Engineer: The target is the CBM20 domain of glucoamylase ARB_02327-1 from Arthroderma benhamiae.

Its sequence is: TALPTKNNVRFRLLATTQVGEDVFLVGSIPELGSWDVKKAVPLNADIYADNCHQWYVDIELPTAVAFEYKFIRKRGGEVVWEQDPNRKYTVPQTCGVSGAIKRDTWR

The starting antibody Fv, numbered sequentially along each chain, is: VH: QVQLQQWGAGLLKPSETLSLTCAVYGGSFTGFTDSWIRQPPGKGLEWIGEIYPSGRTNYNPSLKSRVTMSVDTSKNQFSLKVSSVTAADTAVYFCARFTYLYEIEVVWGKGTTVTVSS VL: QSVLTQPPSASGTPGQRVSISCSGSSSNIGRYAVWWYQQLPGTAPKLLIFVRPGRPSGVPDRFSGSKSGTSASLAISGLRSEDEADYYCAAWEFRLDMDVFGTGTKVTVL

This is the structural model for those sequences.
């Protein structure tokens, strides 16, 4: 059969945050909002712990397409972007068991 | 602080073209998206479309065939045209600027009442 | 036409808590942040808050929001007469490349 054109990706970000802060993912492809913060994808912190400051989101993305992205933090009305350069990724196009994890740490 | 001022003709006959302009004072030249939203009398909000500083647009698919938006970056203005209007286009039309590069801020114009006569 | 569903009205007495629900789908609320707008009579809408999954927005004011799955909620605590207004939720709709608004909720202070 044909190779999959989409794959599930877990973006996992290690970032120390305070109560009331939110983390979002924004990137160059439409699935990641085409750099529009209004269309940024929120990350989850429900497994964030003192010994592992983990944020994550699972999202289905096209395979074999190189794209760029950044994480942003939101504190009240303030938006804090990651410093340059943009992160880069190409979702693997694999046969069989699907799924990929992109592991990042806030710089 | 961002402020919006909007203008355009408020009374139209069927088949005419609605033309509205919104000027933006203050704020950044990048890191924003501009939108038009309308509200028929006594009803809810309907998104018409948005335009980026680059000139790229997204339009409500139900209106797309009749809608054109444009920007004039030298004047920090953006415009809406709706062709072939009918009574169904009677509404208050709002422009809005979403600024999100360093702070989240959404500023709306005061609205322009547009009436399409029968 | 794709819209987010809200109750048409909600009411309370001064000091009470009122909640407004907003129902959507996986291609809008399930994927993107939810925005809440307040529209006082005769005026343009005003951004009130926006909602993230997992944690309410950090505004410790009388207005708070939450989101779970494909639904969101706005809560108004300590209800005051100046809160009497129409409230709209909104989110981006990936399938249509457009913002979609909720049907609106009129809040009345008794």
């Amino acid at each position: 059969t044909a190779l999959p054109t989409k794959n599930n990706v877990r973006f996992r970000l290690l970032a120390t945050t305070q109560v009331g802060e939110d983390v979002f993912l924004v990137g160059s492809i439409p699935e990641l909002g085409s750099w529009d913060v209004k269309k940024a994808v929120p990350l989850n912190a429900d497994i964030y712990a003192d010994n592992c400051h983990q944020w994550y989101v699972d999202i289905e993305l096209p395979t074999a397409v190189a794209f760029e992205y950044k994480f942003i933090r939101k504190r009240g009305g303030e938006v804090v972007w990651e410093q340059d350069p943009n992160r880069k990724y190409t979702v693997p196009q694999t046969c069989g068991v699907s799924g990929a994890i992109k592991r990042d740490t806030w710089r | 602080q961002v402020q919006l001022q909007q203008w355009g003709a408020g009374l139209l006959k069927p088949s005419e073209t609605l033309s509205l302009t919104c000027a933006v004072y203050g704020g950044s030249f990048t890191g924003f998206t501009d939108s038009w939203i309308r509200q028929p009398p006594g009803k809810g909000l309907e998104w018409i479309g948005e335009i980026y500083p680059s000139g790229r647009t997204n339009y409500n698919p139900s209106l797309k065939s009749r809608v054109t938006m444009s920007v004039d970056t030298s004047k920090n203005q953006f415009s809406l045209k709706v062709s072939s209007v009918t009574a169904a286009d009677t509404a208050v039309y709002f422009c809005a600027r979403f600024t999100y590069l360093y702070e989240i801020e959404v500023v709306w114009g005061k609205g322009t009442t547009v009436t399409v006569s029968s | 036409q794709s819209v987010l569903t809200q109750p048409p009205s909600a009411s309370g007495t001064p000091g009470q808590r009122v909640s407004i629900s907003c129902s959507g789908s996986s291609s809008n609320i399930g994927r993107y942040a939810v925005w809440w707008y307040q529209q006082l009579p005769g005026t343009a809408p005003k951004l009130l808050i926006f909602v993230r999954p997992g944690r309410p927005s950090g505004v410790p004011d009388r207005f708070s929001g939450s989101k779970s799955g494909t639904s969101a909620s706005l809560a108004i605590s300590g209800l005051r007469s100046e809160d009497e207004a129409d409230y709209y939720c909104a989110a981006w709709e990936f399938r249509l490349d457009m913002d979609v608004f909720g049907t609106g909720t009129k809040v009345t202070v008794l």

Analyst: Every structure and every change in binding described here is a prediction, not a measurement.

Engineer: With H: and L: marking the antibody's chains, and target residues unprefixed, what does L:R52H in CDR-L2 do?

Analyst: Predicted affinity is essentially unchanged, so the starting design remains the reference. Arginine forms a salt bridge with D22, whereas histidine hydrogen-bonds to it and adds packing against F24 and P42. The extra packing may offset the lost charge pair.

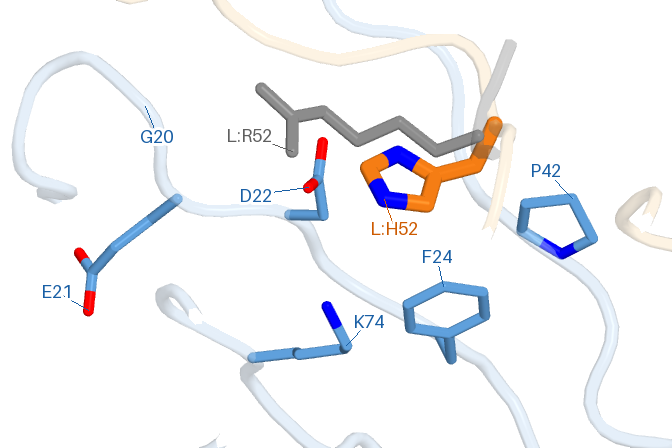
L:R52H is shown near D22, F24 and P42, with the old side chain gray, the new one orange and target residues blue. Throughout, dashed lines are the polar contacts of just the one model drawn; the discussion ignores those that don't recur across predictions.

Engineer: What about H:T33V in CDR-H1 together with H:F98Y in CDR-H3?

Analyst: The modelled interface improves slightly, and this variant becomes the reference. H:T33 grazes D36, while valine grazes K38 instead. Either aromatic ring at H:98 rests against K38. Elsewhere, a like-charge approach between H:E50 and D36 disappears, and another appears between H:R56 and K39. These contacts offer no clear explanation, and neither substitution can be credited alone.

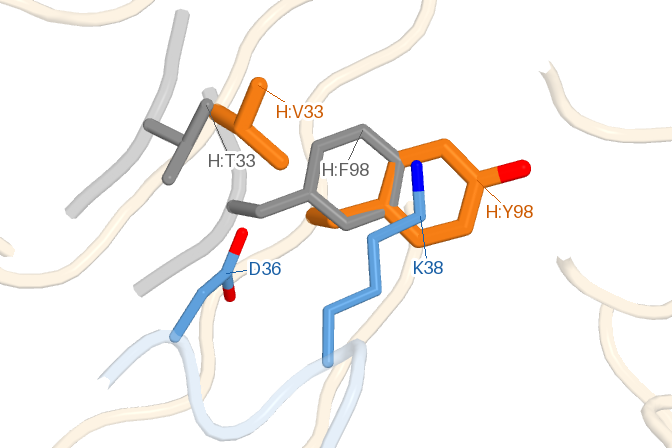
H:F98Y and H:T33V are shown with D36 and K38.

Engineer: How does L:A33P in CDR-L1 fare?

Analyst: It is disfavored by the calculation, so alanine stays. Alanine only brushes F24, A40 and P42, while proline sits more firmly against F24 and P42. H:E50 also comes close to D36 again. Proline restricts the backbone and removes its amide hydrogen, which may cost more than the added packing returns.

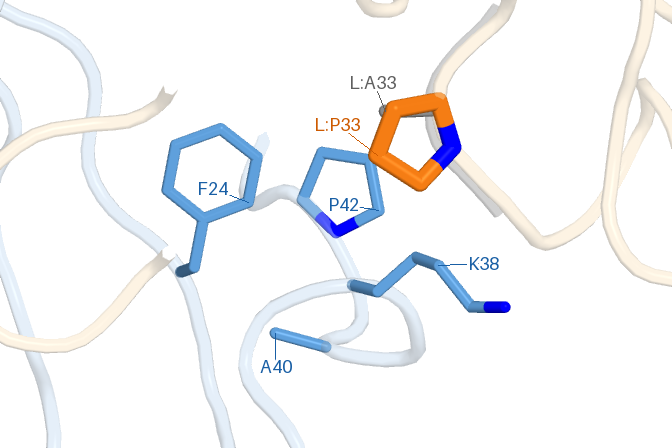
L:A33P appears beside F24, A40 and P42.

Engineer: And a larger aromatic in CDR-L2, L:R52Y?

Analyst: Predicted affinity falls, and arginine is retained. In this reference, arginine pairs with D22 and hydrogen-bonds to the E21 backbone. Tyrosine trades those interactions for a hydrogen bond to D22 and packing that extends over F24, P42 and K74, while L:F94 loses contact with P30 and E31. Histidine gives up the salt bridge without a net penalty, so tyrosine's bulk may be the problem.

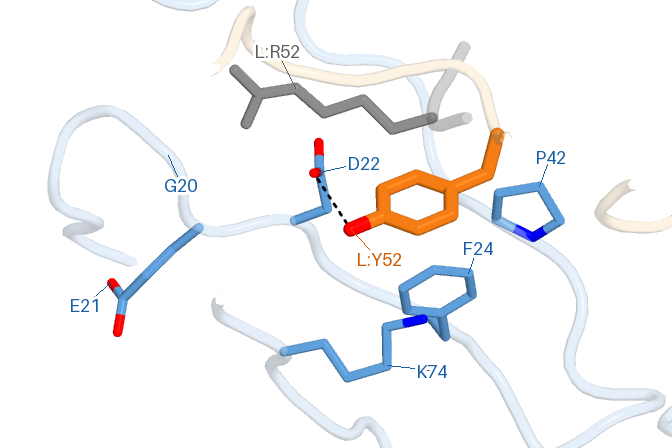
L:R52Y is shown among E21, D22, F24, P42 and K74.

Engineer: What happens with H:E103T in CDR-H3?

Analyst: It is computed to be slightly favorable and joins the reference. Both residues lie against G77. Elsewhere, L:R31 gains packing on I59, and H:E50 approaches D36. Removing a negative charge near E78 might help, but the direct contacts do not explain the gain.

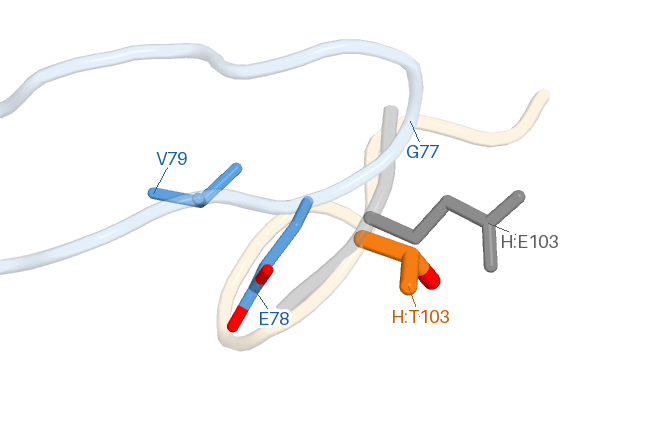
H:E103T is shown alongside G77, E78 and V79.

Engineer: What does L:D99W do in CDR-L3?

Analyst: The modelled interface deteriorates sharply, and the reference stands. Aspartate forms a salt bridge with K38, whereas the tryptophan variant cannot be placed reliably on the target. A bulky neutral ring probably deprives the lysine of a charge partner and crowds its surroundings.

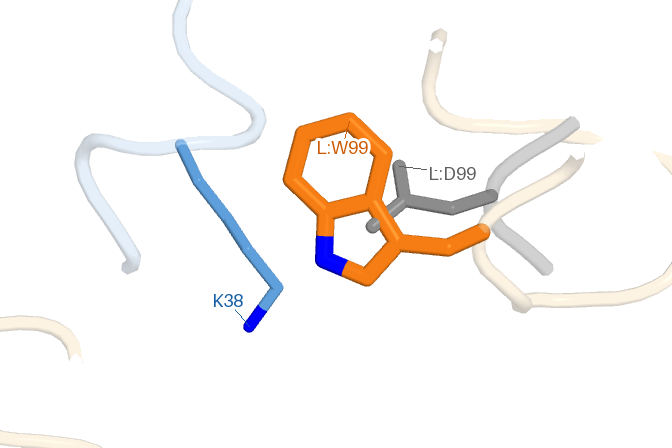
L:D99W is shown with K38.

Engineer: Suppose CDR-H3 takes H:L101R, H:T103A and H:I104F together?

Analyst: Predicted affinity rises, and all three enter the reference. H:R101 keeps the backbone hydrogen bond to W81 but lacks leucine's packing there. H:A103 only skims G77, E78 and V79, where threonine rests against G77. H:F104 keeps the backbone pairing with G77 without isoleucine's packing on K74 and V79.

The gains appear in the light chain. L:D97 forms a salt bridge with K39, and L:Y32 leaves K39 to contact V41 and hydrogen-bond to the E31 backbone. The antibody may settle differently as a whole, though this variant cannot show which substitution is responsible.

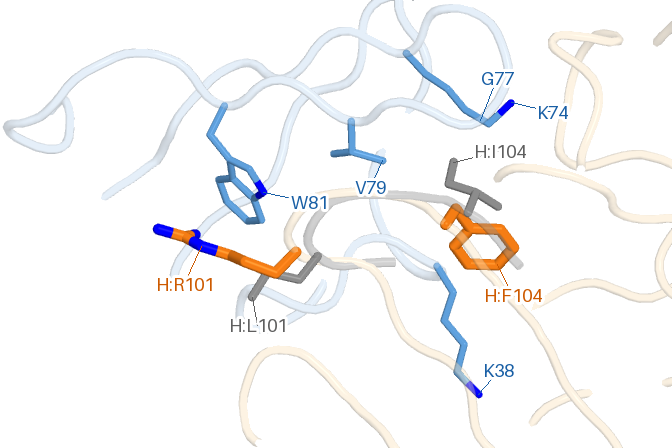
H:I104F and H:L101R are shown with K74, G77, V79 and W81.

Engineer: What if only one of those is reversed, with H:R101L?

Analyst: The calculation strongly disfavors it, so arginine stays. Leucine makes only marginal contact with V79, and the backbone bond to W81 disappears, as does the pairing of H:Y102 with V79. Arginine therefore seems important for seating this version of the loop. Leucine supports the same bonds in the starting design, so the preference probably depends on the residues around it.

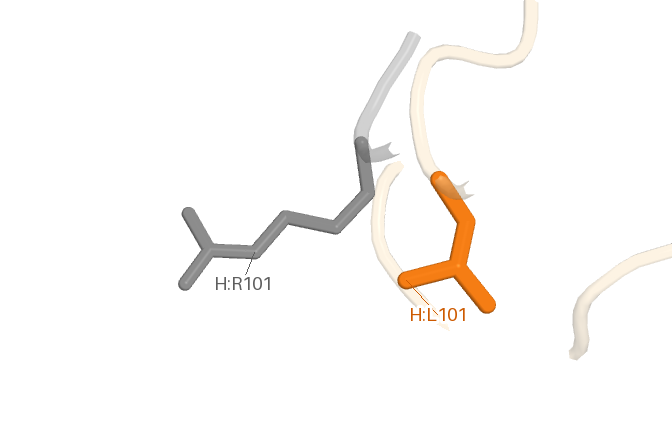
H:R101L is shown with the old binder laid onto the new pose.

Engineer: How about leucine in CDR-L1, L:A33L?

Analyst: Predicted affinity falls steeply, and the substitution is dropped. Leucine presses against F24 and P42, which alanine hardly reaches. However, H:R101 loses its backbone bond to W81 and H:F104 its bond to G77, while H:Y102 gains one with E78. The extra bulk may shift the antibody enough to disturb the alignment of CDR-H3.

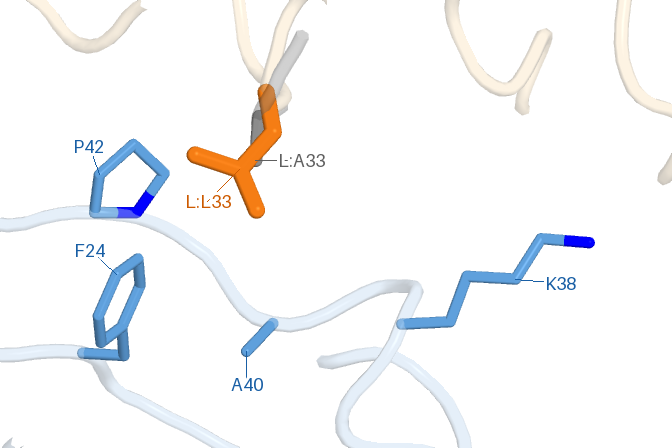
L:A33L appears next to F24, A40 and P42.

Engineer: What comes of combining H:A103G, L:A33S and L:R52N?

Analyst: That variant is computed to be highly unfavorable, leaving the reference as it is. Glycine turns alanine's light touch into a backbone bond with G77, and serine stays at the fringe of F24, A40 and P42. Asparagine adds a hydrogen bond to D22 and packing on F24 and P42. Yet H:R101, H:Y102 and H:F104 all lose their backbone bonds to the target. That loss plausibly outweighs the local gains, although no single substitution can be blamed.

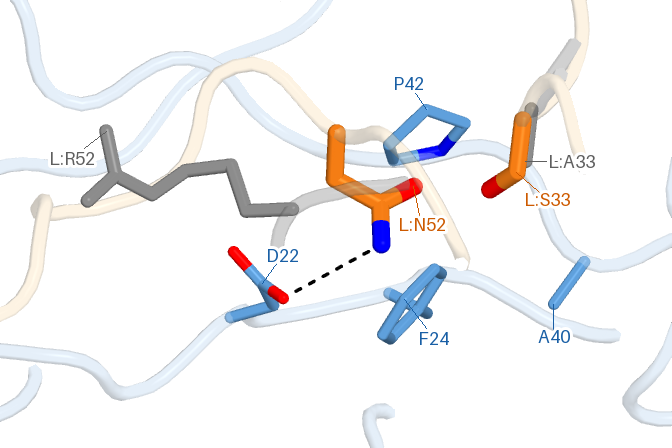
L:R52N and L:A33S are shown with D22, F24, A40 and P42, with the old binder overlaid on the new pose.

Engineer: And H:E50W and H:Y52Q in CDR-H2, with L:F94Y in CDR-L3?

Analyst: There is a large fall in predicted affinity, and none is kept. In the reference, H:E50 forms salt bridges with K38 and K39, H:Y52 hydrogen-bonds to D36 and K39, and L:F94 lies against P30 and E31. The variant has no dependable binding geometry, so its contacts are unknown. Disruption of the polar network around the lysines is a reasonable guess.

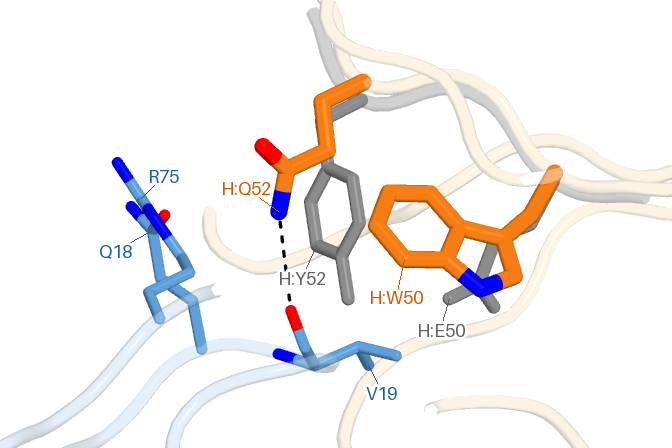
H:Y52Q and H:E50W are drawn with Q18, V19 and R75, with the old binder superimposed on the new pose.

Engineer: What does L:W92Q in CDR-L3 do alone?

Analyst: It is strongly disfavored by the calculation, so tryptophan remains. The indole lies against K39, while with glutamine the placement of the antibody becomes uncertain. Lysine has a long hydrocarbon stem and a positive tip, both of which suit a broad aromatic face. A flexible amide probably cannot replace that surface.

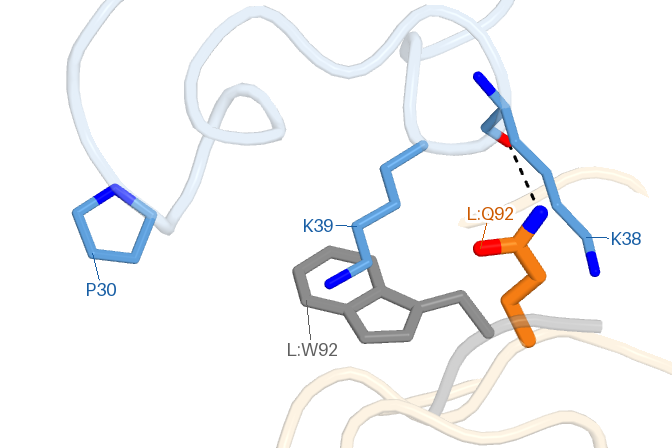
L:W92Q is shown with P30, K38 and K39.

Engineer: What about H:Y100F in CDR-H3, L:G54Y in CDR-L2 and L:W92E together?

Analyst: The modelled interface deteriorates severely, and the reference is unchanged. Before the substitutions, H:Y100 rests on D36 and V37, L:G54 just reaches G76, and L:W92 covers K39. Afterward, no trustworthy arrangement emerges. Glutamate could in principle pair with K39, but the outcome is consistent with a need for the ring. The other substitutions may also contribute.

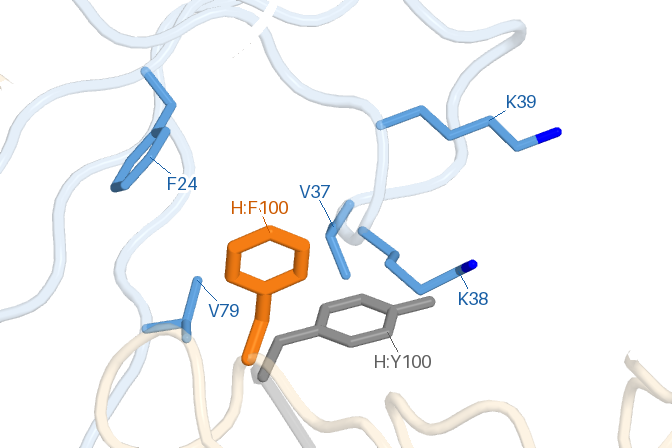
H:Y100F appears with V37, K38 and K39, with the old binder laid onto the new pose.

Engineer: And L:W92Y, combined with H:Y100V and the CDR-L1 substitution L:R31M?

Analyst: Predicted affinity falls a long way, so this variant is set aside. Tyrosine still contacts K39, and methionine contacts I59 as arginine does. Valine keeps V37 but loses D36. CDR-H3 gains packing elsewhere, yet gives up its backbone bonds to G77, V79 and W81. This suggests that packing does not make up for those bonds, though the substitutions cannot be separated.

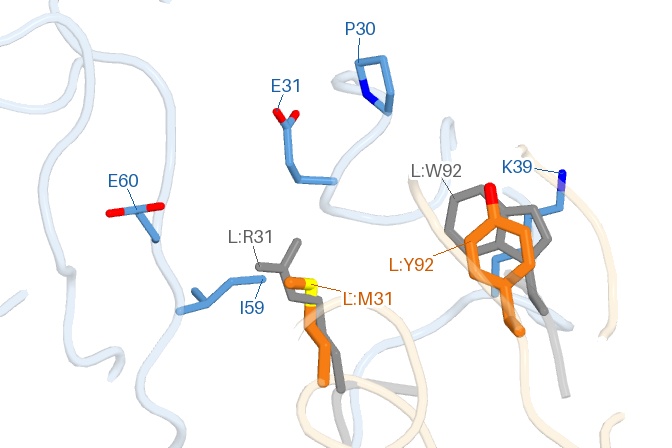
L:R31M and L:W92Y are shown with E31, K39 and I59.

Engineer: How does L:V51D in CDR-L2 fare?

Analyst: It is favored by the calculation and becomes part of the reference. Valine touches F24, while aspartate lies against both F24 and P42, and neighboring L:R52 gains a hydrogen bond to the L43 backbone. Aspartate also brings a negative charge close to D22, which would ordinarily be a cost. A better-seated loop may outweigh that repulsion, perhaps with L:R52 tempering it.

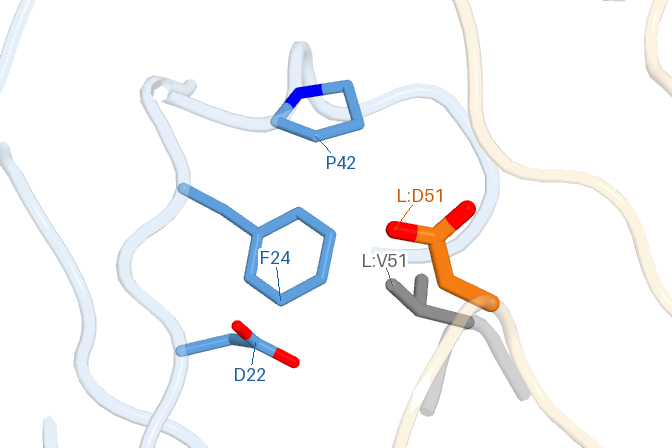
L:V51D is shown beside D22, F24 and P42.

Engineer: What does L:A33S do by itself on that reference?

Analyst: It is computed to be unfavorable, and alanine is kept. Both side chains make only glancing contact with F24, A40 and P42. With serine, however, L:R31 leaves I59, L:Y32 loses its bond to E31, and L:F50 leaves F24. L:R52 gains packing but approaches the like charge of K74. Taken with proline and leucine, this suggests that the position suits a small, nonpolar residue.

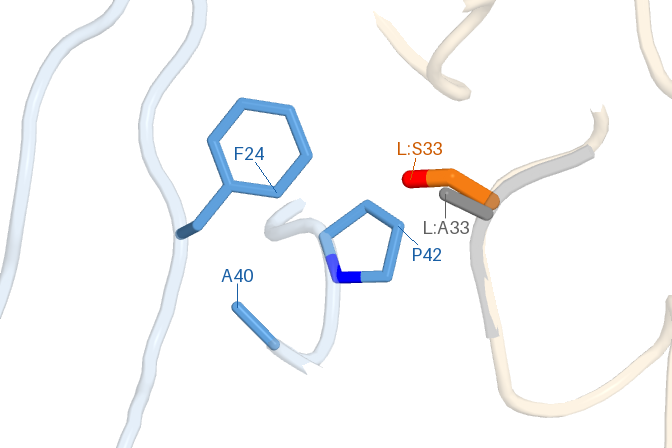
L:A33S appears with F24, A40 and P42.

Engineer: Which design comes out best overall?

Analyst: The one carrying H:T33V, H:F98Y, H:L101R, H:E103A, H:I104F and L:V51D. Its predicted binding is far better than that of the start, and its interface is modelled with confidence.

Its sequence is: VH: QVQLQQWGAGLLKPSETLSLTCAVYGGSFTGFVDSWIRQPPGKGLEWIGEIYPSGRTNYNPSLKSRVTMSVDTSKNQFSLKVSSVTAADTAVYFCARYTYRYAFEVVWGKGTTVTVSS VL: QSVLTQPPSASGTPGQRVSISCSGSSSNIGRYAVWWYQQLPGTAPKLLIFDRPGRPSGVPDRFSGSKSGTSASLAISGLRSEDEADYYCAAWEFRLDMDVFGTGTKVTVL

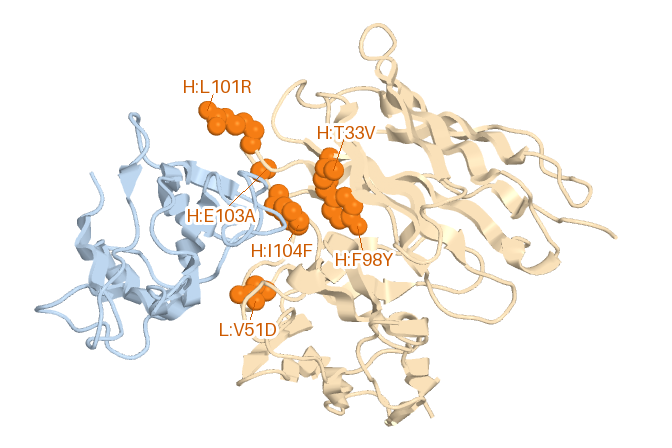
The whole final complex is shown with the target pale blue, the binder pale orange and side chains that differ from the start as orange spheres.

Engineer: So what does this target want from a binder?

Analyst: The predictions favor surrounding K38 and K39 with acids and aromatic rings. H:E50, L:D97 and L:D99 supply the salt bridges. H:Y98, L:W35 and L:F50 lie against K38, L:W92 covers K39, and H:Y52 hydrogen-bonds to D36 and K39. Beside them, H:Y100 rests on D36 and V37.

They also favor a CDR-H3 whose backbone bonds to W81, V79 and G77 through H:R101, H:Y102 and H:F104, with arginine much preferred to leucine at H:101 in the final loop. Near F24 and P42, they favor alanine at L:33 and aspartate at L:51. Arginine at L:52 pairs with D22, although histidine does about as well in the starting design.

The changes to avoid, by these predictions, are replacing the acid at L:99 with bulk, removing the ring at L:92, placing tyrosine at L:52, and making L:33 larger or polar. Extra local packing is a poor trade when it comes with the loss of the CDR-H3 backbone bonds.